# Fitting a nanobody to ribosomal protein bS6

The site on small ribosomal subunit protein bS6 poses a problem of mixed chemistry. Aromatic and aliphatic side chains lie among charged ones on its β-strands, with a helix and an acidic loop nearby. A binder has to cover the greasy parts without stripping water from charges that it leaves unpaired.

Target sequence: MYIIRPDIDKAEYEQVTARYEQAIKENGGNVKEVDEWGTRPFAYEIDHYDKGYYVLMTFTLDTTKLPALEERFKLDERVLRHQVVRLEEQASVPSQAAAA

Starting nanobody (VHH): QVQLQESGGGLVQAGGSLRLSCTTSGWTFSNYNISWFRQAPGEEREFVGAINVILGLTDYADSVKGRFTISRDNAKNTFYLQMNSLKTEDTAVYYCARKFRGSRGPPYYVWGQGTQVTVSS

Modelled complex:
């Protein structure tokens, strides 16, 4: 997931989401979903903002490429927060789910 | 291949409570978002609410705020709609749906079959 500054326009939100979709593709990954939840208030301020634009991107990526992706997020002044979380497999039959 | 199955509908008196369930299957990863819709006879489907458990976010239609709550169970296979302070205007077929949004495309939903909720006065 990543959270974008609330004070940019719609075209710039699209530039940010496109940038990170392209970064996944350039590193041999595949973007599954881009779930934009829009501007939401924070419980506490982040970098002097009380709200941010929430994006959940689900993707596949070689884990050796992940540090470079995280560094791009850290350097992007438009991104207030980012977090990479491994999705859990659905717990129906562990041996089948673990065969990834 | 995501499949959704609602349950828990029925007849309830106004002011009462009811909990609907939405069981997900055919998904290889934890299902992290669900939307609830409802449709009264002769009307269009109406958004009720949504949850994204990874983002920790919920949305509710104004007509149900403070009365309805969406949650997910510990097994991560079932979502709930807790309906309190029910009114006769809450009578509808309730659907759970999974919203999908691919790269740069319009969103679409995968729907359950629906469960009837009837609120009597």
């Amino acid at each position: 997931m990543y959270i974008i500054r609330p004070d940019i326009d719609k075209a710039e939100y699209e530039q940010v989401t496109a940038r990170y979709e392209q970064a996944i593709k350039e590193n041999g990954g595949n973007v599954k979903e881009v779930d934009e939840w829009g501007t939401r208030p924070f419980a506490y301020e982040i970098d002097h903002y009380d709200k941010g634009y929430y994006v959940l991107m689900t993707f596949t990526l070689d884990t050796t490429k992940l540090p470079a992706l995280e560094e791009r997020f850290k350097l992007d002044e438009r991104v207030l927060r980012h977090q990479v979380v491994r999705l859990e497999e659905q717990a129906s039959v562990p041996s089948q789910a673990a065969a990834a | 291949q995501v499949q959704l199955q609602e349950s828990g509908g029925g007849l309830v008196q106004a002011g009462g409570s009811l909990r609907l369930s939405c069981t997900t299957s055919g998904w290889t990863f934890s299902n992290y978002n669900i939307s609830w819709f409802r449709q009264a006879p002769g009307e269009e489907r109406e958004f009720v609410g949504a949850i994204n458990v990874i983002l920790g976010l919920t949305d509710y239609a104004d007509s149900v705020k403070g009365r309805f709550t969406i949650s997910r169970d510990n097994a991560k296979n079932t979502f709930y709609l807790q309906m309190n302070s029910l009114k006769t205007e809450d009578t509808a077929v309730y659907y759970c749906a999974r919203k999908f949004r691919g790269s740069r495309g319009p969103p679409y939903y995968v729907w359950g079959q629906g469960t009837q909720v009837t609120v009597s006065s």

All structures and binding outcomes here are computed, and none has been tested by experiment. Each trial is compared with the template, meaning the best design so far. Residues are numbered sequentially along each chain, without an antibody numbering scheme. The first template is the starting nanobody, which cannot be placed reliably on the target.

## Trial 1: F29R and I54L

With F29R in CDR1 and I54L in CDR2, the variant ranks lower than the template. One mutation trades an aromatic ring for a flexible cation, and the other moves a branch in a hydrophobic side chain. Neither design has a dependable pose, so contacts cannot explain the difference.

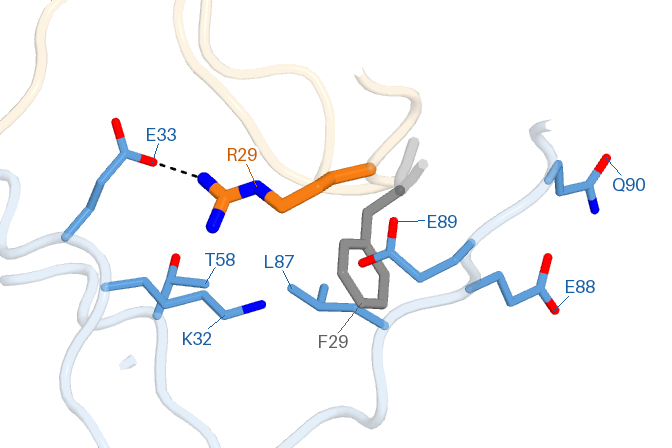
F29R, with the old side chain in gray, the new one in orange, and target residues including Leu87, Glu88 and Glu89 in blue. Each close-up shows one of several predicted models, with close polar atoms joined by dashes; the text goes by what most predictions agree on, which may be fewer bonds.

## Trial 2: R98K

R98K, in CDR3, underperforms in silico. Lysine keeps the positive charge but gives up arginine's flat guanidinium group, which can donate several hydrogen bonds. Charge alone may therefore be insufficient here, although the binding geometry remains unresolved.

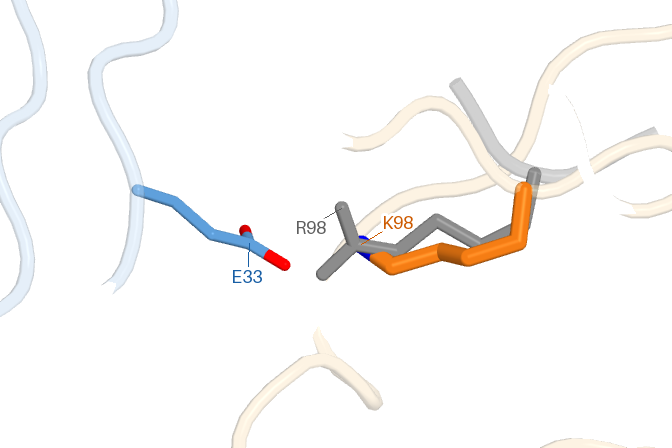
R98K shown with target Glu33.

## Trial 3: S30Y and N52L

Combining S30Y in CDR1 with N52L in CDR2 gives a variant predicted to bind worse. A small hydroxyl side chain becomes a large phenol, and an amide becomes a hydrocarbon of similar size. With both changed and no trustworthy placement, the cost cannot be assigned to either.

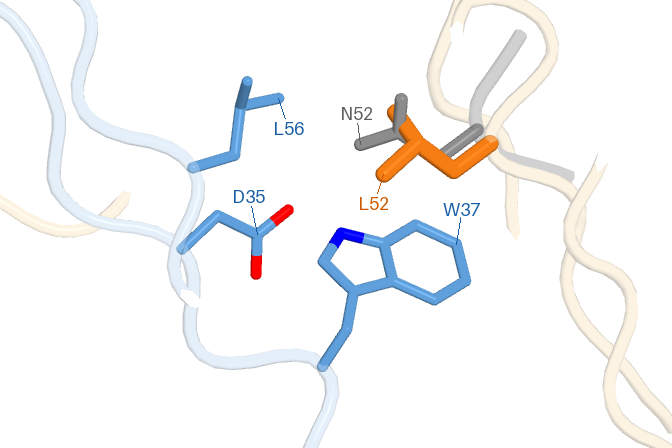
N52L with target Asp35, Trp37 and Leu56.

## Trial 4: R98N

R98N is inferior by the score. Asparagine removes both charge and reach from this CDR3 position. The pose is still uncertain, but since lysine also falls short, the preference seems to be for arginine itself.

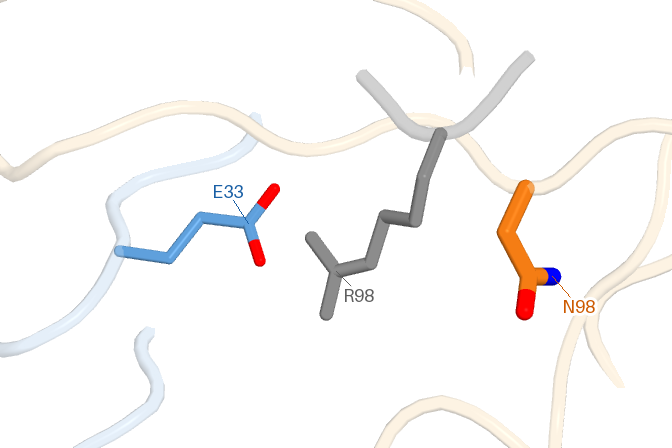
R98N shown with Glu33 of the target.

## Trial 5: W27S and N52F

W27S in CDR1 and N52F in CDR2 are together expected to reduce affinity. The first loop loses a large aromatic group, while the second gains a ring in place of an amide. There is no reliable complex to interpret, and the starting nanobody remains the template.

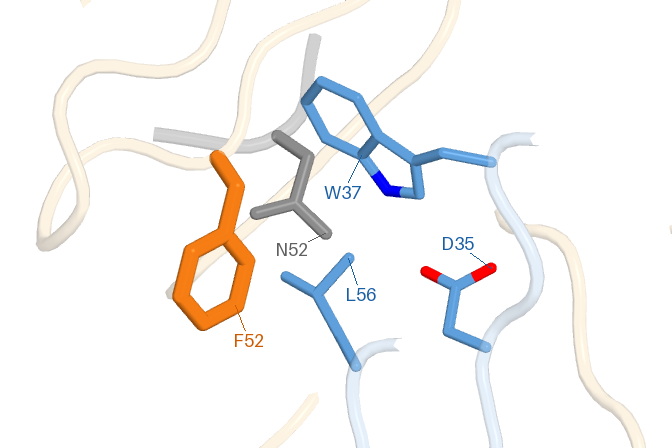
N52F with target Asp35, Trp37 and Leu56.

## Trial 6: T58S

T58S, in CDR2, outperforms the template in silico. The nanobody now adopts a credible pose, with its Ser58 just brushing target Trp37 and Arg40. Serine keeps threonine's hydroxyl and sheds its methyl group. Such light contact hardly explains the gain, so perhaps the unbranched residue lets the loop settle more easily against the strands. T58S is carried forward.

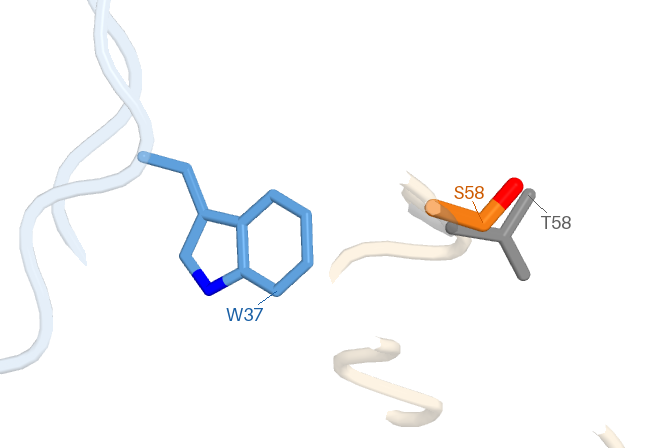
T58S with target Trp37.

## Trial 7: N31V

The CDR1 mutation N31V is predicted to bind better. Binder Asn31 has no consistent partner, and Val31 only grazes target Gln90. The larger change is nearby: binder Thr24, through both backbone and side chain, and the backbone of binder Gly26 gain hydrogen bonds to Gln90. The backbone of binder Arg104 meanwhile loses its bond to target Glu21. Valine may act indirectly, by shaping CDR1. N31V joins the template.

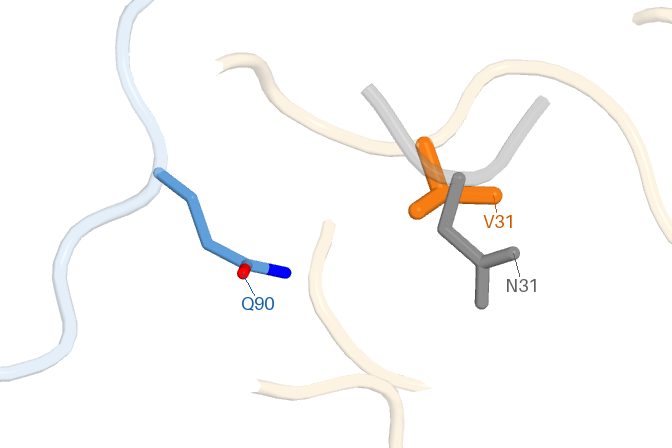
N31V with target Gln90.

## Trial 8: W27F and S58T

W27F, paired with the reversion S58T, ranks far lower. Binder Phe27 keeps the backbone hydrogen bond to target Gln90 but loses tryptophan's packing against that residue. Binder Thr58 skims target Trp37 and Arg40 much as serine does. Hydrogen bonds also disappear from binder Gly26 to target Gln90 and from binder Ser103 to target Glu21. Trial 6 suggests that threonine bears some of the cost, and the smaller ring may add to it.

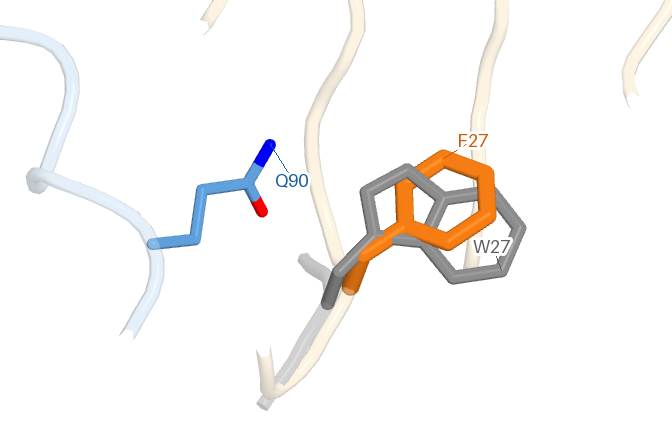
W27F with Gln90 of the target.

## Trial 9: I51L and L57M

The CDR2 pair I51L and L57M underperforms by a wide margin in silico. The direct contacts look unchanged: binder residue 51 stays at the fringe of target Trp37, and residue 57 still rests against target Trp37, Arg40 and Tyr54. However, binder Leu55 loses its packing with target Leu56, while binder Arg101 gains a salt bridge to target Glu21. The added ion pair apparently cannot offset a disturbed hydrophobic fit.

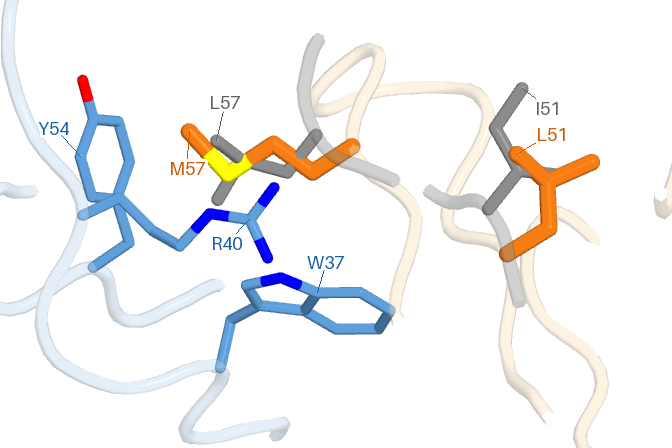
L57M and I51L with target Trp37, Arg40 and Tyr54.

## Trial 10: T28Y and R98N

T28Y in CDR1 with R98N in CDR3 is predicted to bind much worse. In the template, binder Thr28 shares a main-chain hydrogen bond with target Gln90, and binder Arg98 forms a salt bridge with target Glu33. The variant has no dependable pose. Asparagine cannot supply that salt bridge and was already unfavorable alone, so it probably contributes. The effect of tyrosine is not isolated.

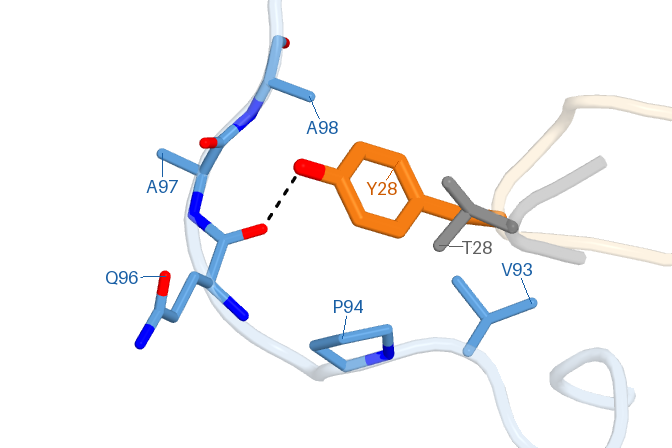
T28Y with target residues including Val93, Pro94 and Gln96.

## Trial 11: L57N

L57N is far inferior by the score. Binder Leu57 lies against target Trp37, Arg40 and Tyr54, and with asparagine there the nanobody can no longer be placed with confidence. The two side chains are similar in size, which points to polarity: an amide is costly to dehydrate and makes a poor cover for aromatic rings.

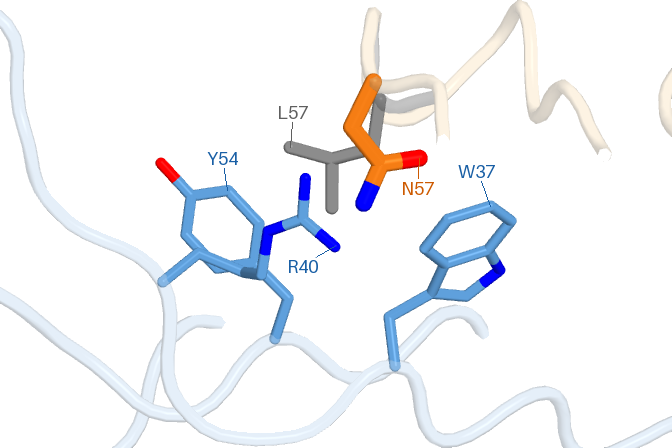
L57N, laid onto the template's pose, with target Trp37, Arg40 and Tyr54.

## Trial 12: L57M

On its own, L57M ranks lower. Binder Met57 keeps its packing with target Arg40 and Tyr54 but loses Trp37. As in trial 9, binder Leu55 comes away from target Leu56 and binder Arg101 pairs with target Glu21, so methionine is enough to produce those shifts. Position 57 seems to need leucine's branched shape as well as its hydrophobicity. The steeper fall in trial 9 suggests an additional cost from I51L in that combination.

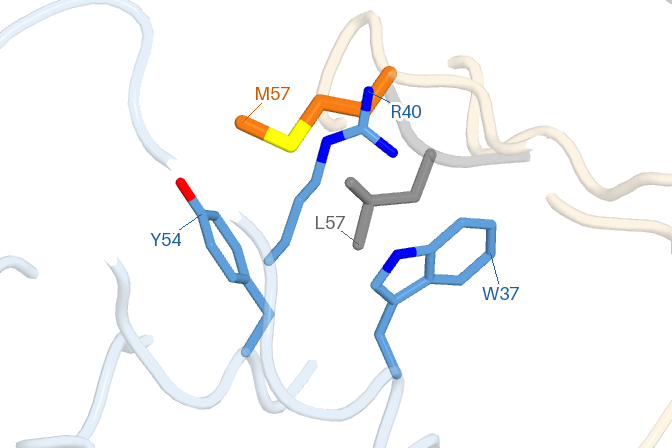
L57M with target Trp37, Arg40 and Tyr54.

## Trial 13: G26L and F29Y

G26L and F29Y, both in CDR1, are expected to reduce affinity. The backbone bond from binder Gly26 to target Gln90 gives way to glancing contacts between leucine and target Gln90, Ser92 and Val93. Binder Phe29 sits against target Leu87 and Glu89, whereas Tyr29 lies against target Lys32. Binder Thr24 and Trp27 also lose their hydrogen bonds to Gln90. Either the loss of glycine's flexibility or the added hydroxyl could be displacing CDR1 from the target loop.

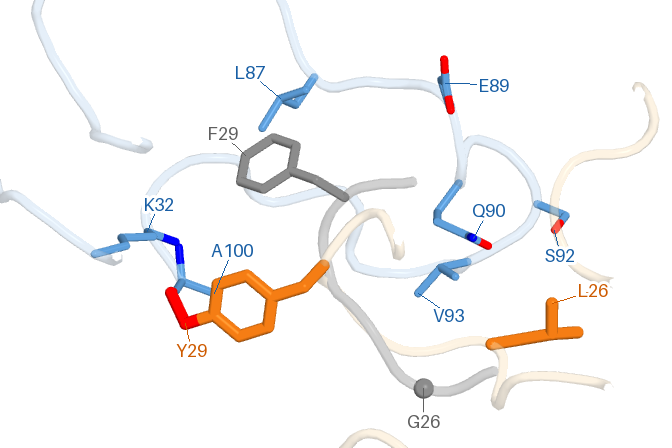
F29Y and G26L with target residues including Lys32, Leu87, Glu89 and Gln90.

## Trial 14: L55D

The CDR2 mutation L55D underperforms severely in silico. Binder Leu55 nestles among target Met1, Trp37, Tyr54 and Leu56, and the aspartate variant finds no convincing orientation. The likely reason is the cost of burying a carboxylate in a largely nonpolar patch.

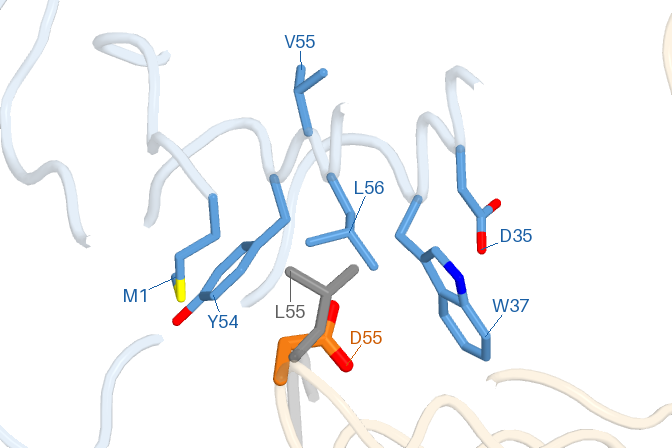
L55D, laid onto the template's pose, with target Met1, Asp35, Trp37, Tyr54, Val55 and Leu56.

## Trial 15: L55M and F100V

L55M in CDR2 with F100V in CDR3 is superior by the score. Binder Met55 retains all of leucine's partners and also reaches target Val55, and binder Ala50 now meets target Trp37. In CDR3, Val100 makes only faint contact with target Glu33, against which phenylalanine had packed. A longer, flexible methionine filling the hydrophobic patch is a plausible explanation, but neither mutation is tested alone. Both enter the template.

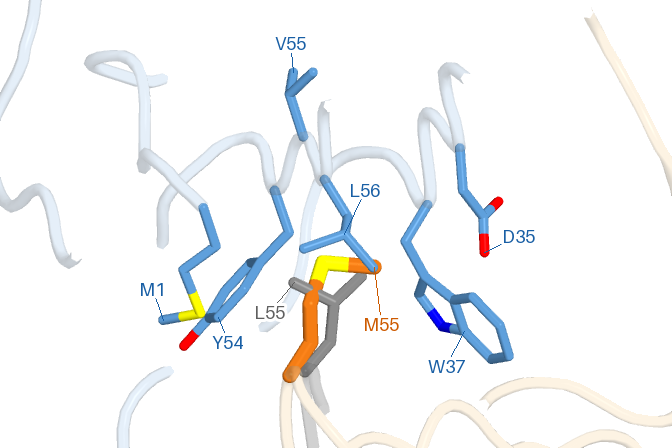
L55M with target residues including Met1, Trp37, Tyr54, Val55 and Leu56.

## Trial 16: M55I and S58N

A large drop in affinity is predicted for M55I with S58N. In the template, binder Met55 spans the hydrophobic patch and Ser58 lightly touches target Trp37, but the variant has no well-defined pose. Isoleucine is shorter than methionine and branches next to the backbone, so it may fit poorly despite being nonpolar. Asparagine could also be responsible, since even threonine is less favorable than serine at position 58.

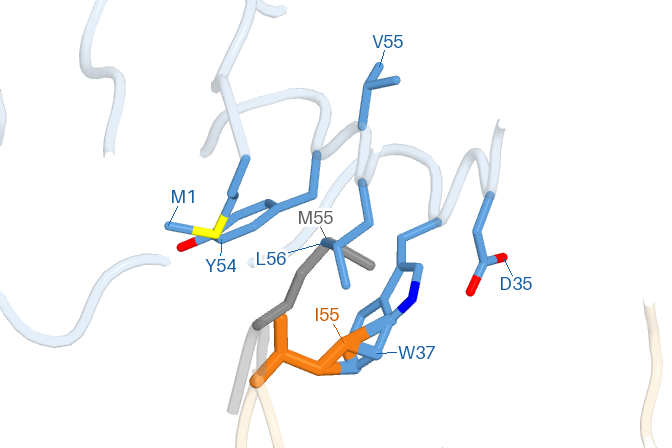
M55I with target residues including Met1, Trp37, Tyr54 and Leu56.

## Trial 17: S30Y and V100I

Together, S30Y and V100I rank higher. Binder Tyr30 keeps serine's main-chain hydrogen bond with target Glu88 and adds packing along target Glu88, Glu89 and Gln90. Binder Ile100 restores close contact with target Glu33. These gains appear to outweigh the loss of the binder's Thr24 side-chain and Gly26 backbone bonds to Gln90, and of its Lys76 packing against Glu88.

S30Y was also part of the lower-ranked pair in trial 3, with a different partner and template, so its individual value remains open. Both mutations are carried forward.

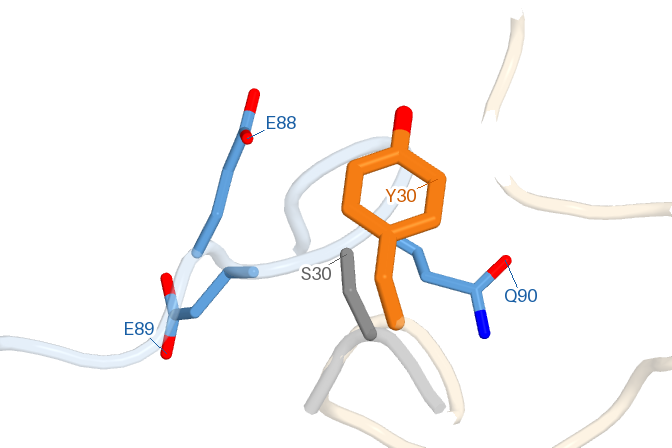
S30Y with target Glu88, Glu89 and Gln90.

## Trial 18: T28K and I54W

The variant carrying T28K and I54W is predicted to bind far worse. Locally, both look attractive. Binder Lys28 keeps threonine's contacts and adds a salt bridge to target Glu89, while binder Trp54 keeps target Leu56 and extends to Leu87. Binder Met55, however, loses its packing with target Val55. The bulky indole may dislodge its neighbor, though the contacts do not account well for so large a drop.

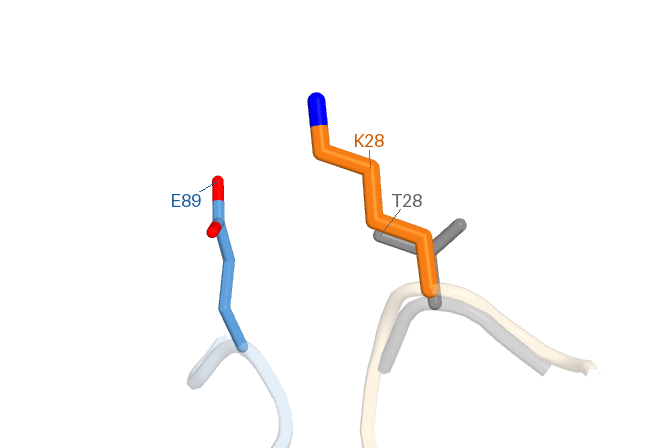
T28K with target Glu89.

## Trial 19: M55Y and S103Q

M55Y in CDR2 with S103Q in CDR3 ranks much lower. Binder Tyr55 hydrogen-bonds to the backbone of target Met1 and lies against target Met1, Leu56, Gln83 and Val85, giving up Trp37, Tyr54 and Val55. Binder Gln103 stays against target Val31 but exchanges serine's hydrogen bond to target Glu21 for a bond and packing with target Lys25.

The surroundings rearrange too. Binder Tyr32 shifts its packing from target Leu56 and Thr58 to Leu87 and gains a hydrogen bond to Thr58. Binder Asn52 picks up target Leu56, and binder Ala50 loses target Trp37. Poorer coverage of Trp37 and Tyr54 is a reasonable suspect, although the CDR3 change may share the cost.

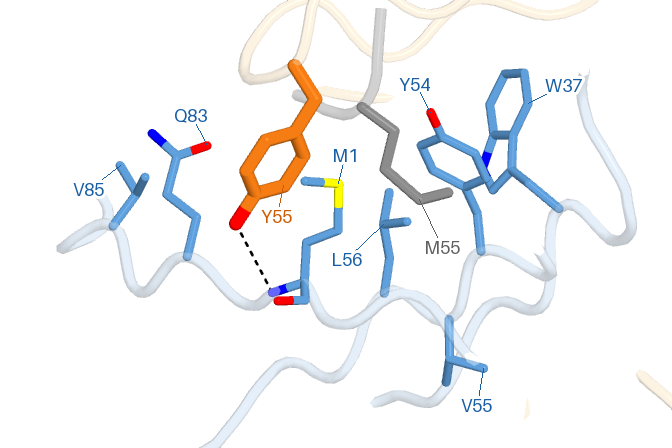
M55Y with target residues including Met1, Trp37, Tyr54, Gln83 and Val85.

## The best design and what the target asks of a binder

The best design is the template from trial 17, which differs from the start by S30Y, N31V, L55M, T58S and F100I. It ranks far higher than the starting nanobody, and its interface is predicted with moderate confidence.

Final sequence: QVQLQESGGGLVQAGGSLRLSCTTSGWTFYVYNISWFRQAPGEEREFVGAINVIMGLSDYADSVKGRFTISRDNAKNTFYLQMNSLKTEDTAVYYCARKIRGSRGPPYYVWGQGTQVTVSS

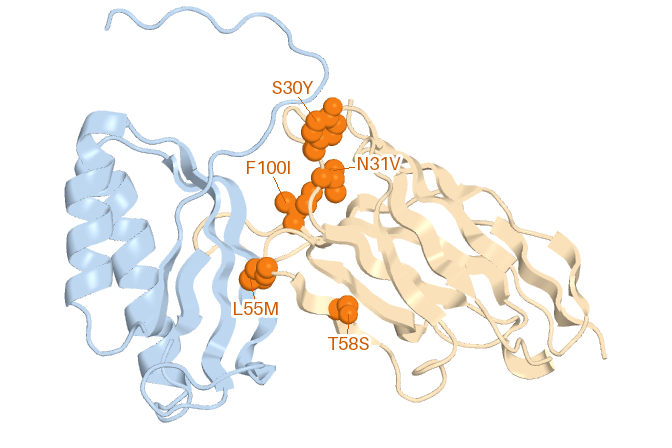
The whole final complex, with the target in pale blue, the binder in pale orange and the side chains that differ from the start as orange spheres.

On the target's strands, the predictions favor a closely fitted hydrophobic CDR2. Binder Met55 covers target Met1, Trp37, Tyr54, Val55 and Leu56, and binder Leu57 lies over target Trp37, Arg40 and Tyr54. The binder's Ala50 and Ile54 complete the cover, and serine is preferred at its position 58. Nearby charges have partners, with binder Asn52 hydrogen-bonding to target Asp35 and binder Asp59 pairing with target Arg40.

Along the target loop from Leu87 to Gln90, the favored designs use backbone hydrogen bonds from binder residues 27 to 30. They carry tryptophan at 27, phenylalanine at 29 and, in the best design, tyrosine at 30, with valine at 31 apparently helping indirectly. The binder's framework Lys76 adds a salt bridge to target Glu88.

In CDR3, the models favor arginines facing acidic residues: binder Arg98 pairs with target Glu33, and binder Arg101 with target Glu21 and Glu36. Binder Ile100 rests against Glu33, while binder Ser103 and the Arg104 backbone hydrogen-bond to Glu21 on the helix.

The predictions argue most directly against aspartate at binder position 55, asparagine or methionine at 57, threonine at 58, and lysine or asparagine at 98. Paired mutations also cast doubt on large rings at 54 or 55, isoleucine at 55, and changes that pull CDR1 away from target Gln90. Variants that gain a salt bridge while losing CDR2 packing consistently rank lower, so the predictions favor preserving that hydrophobic fit before adding polar contacts.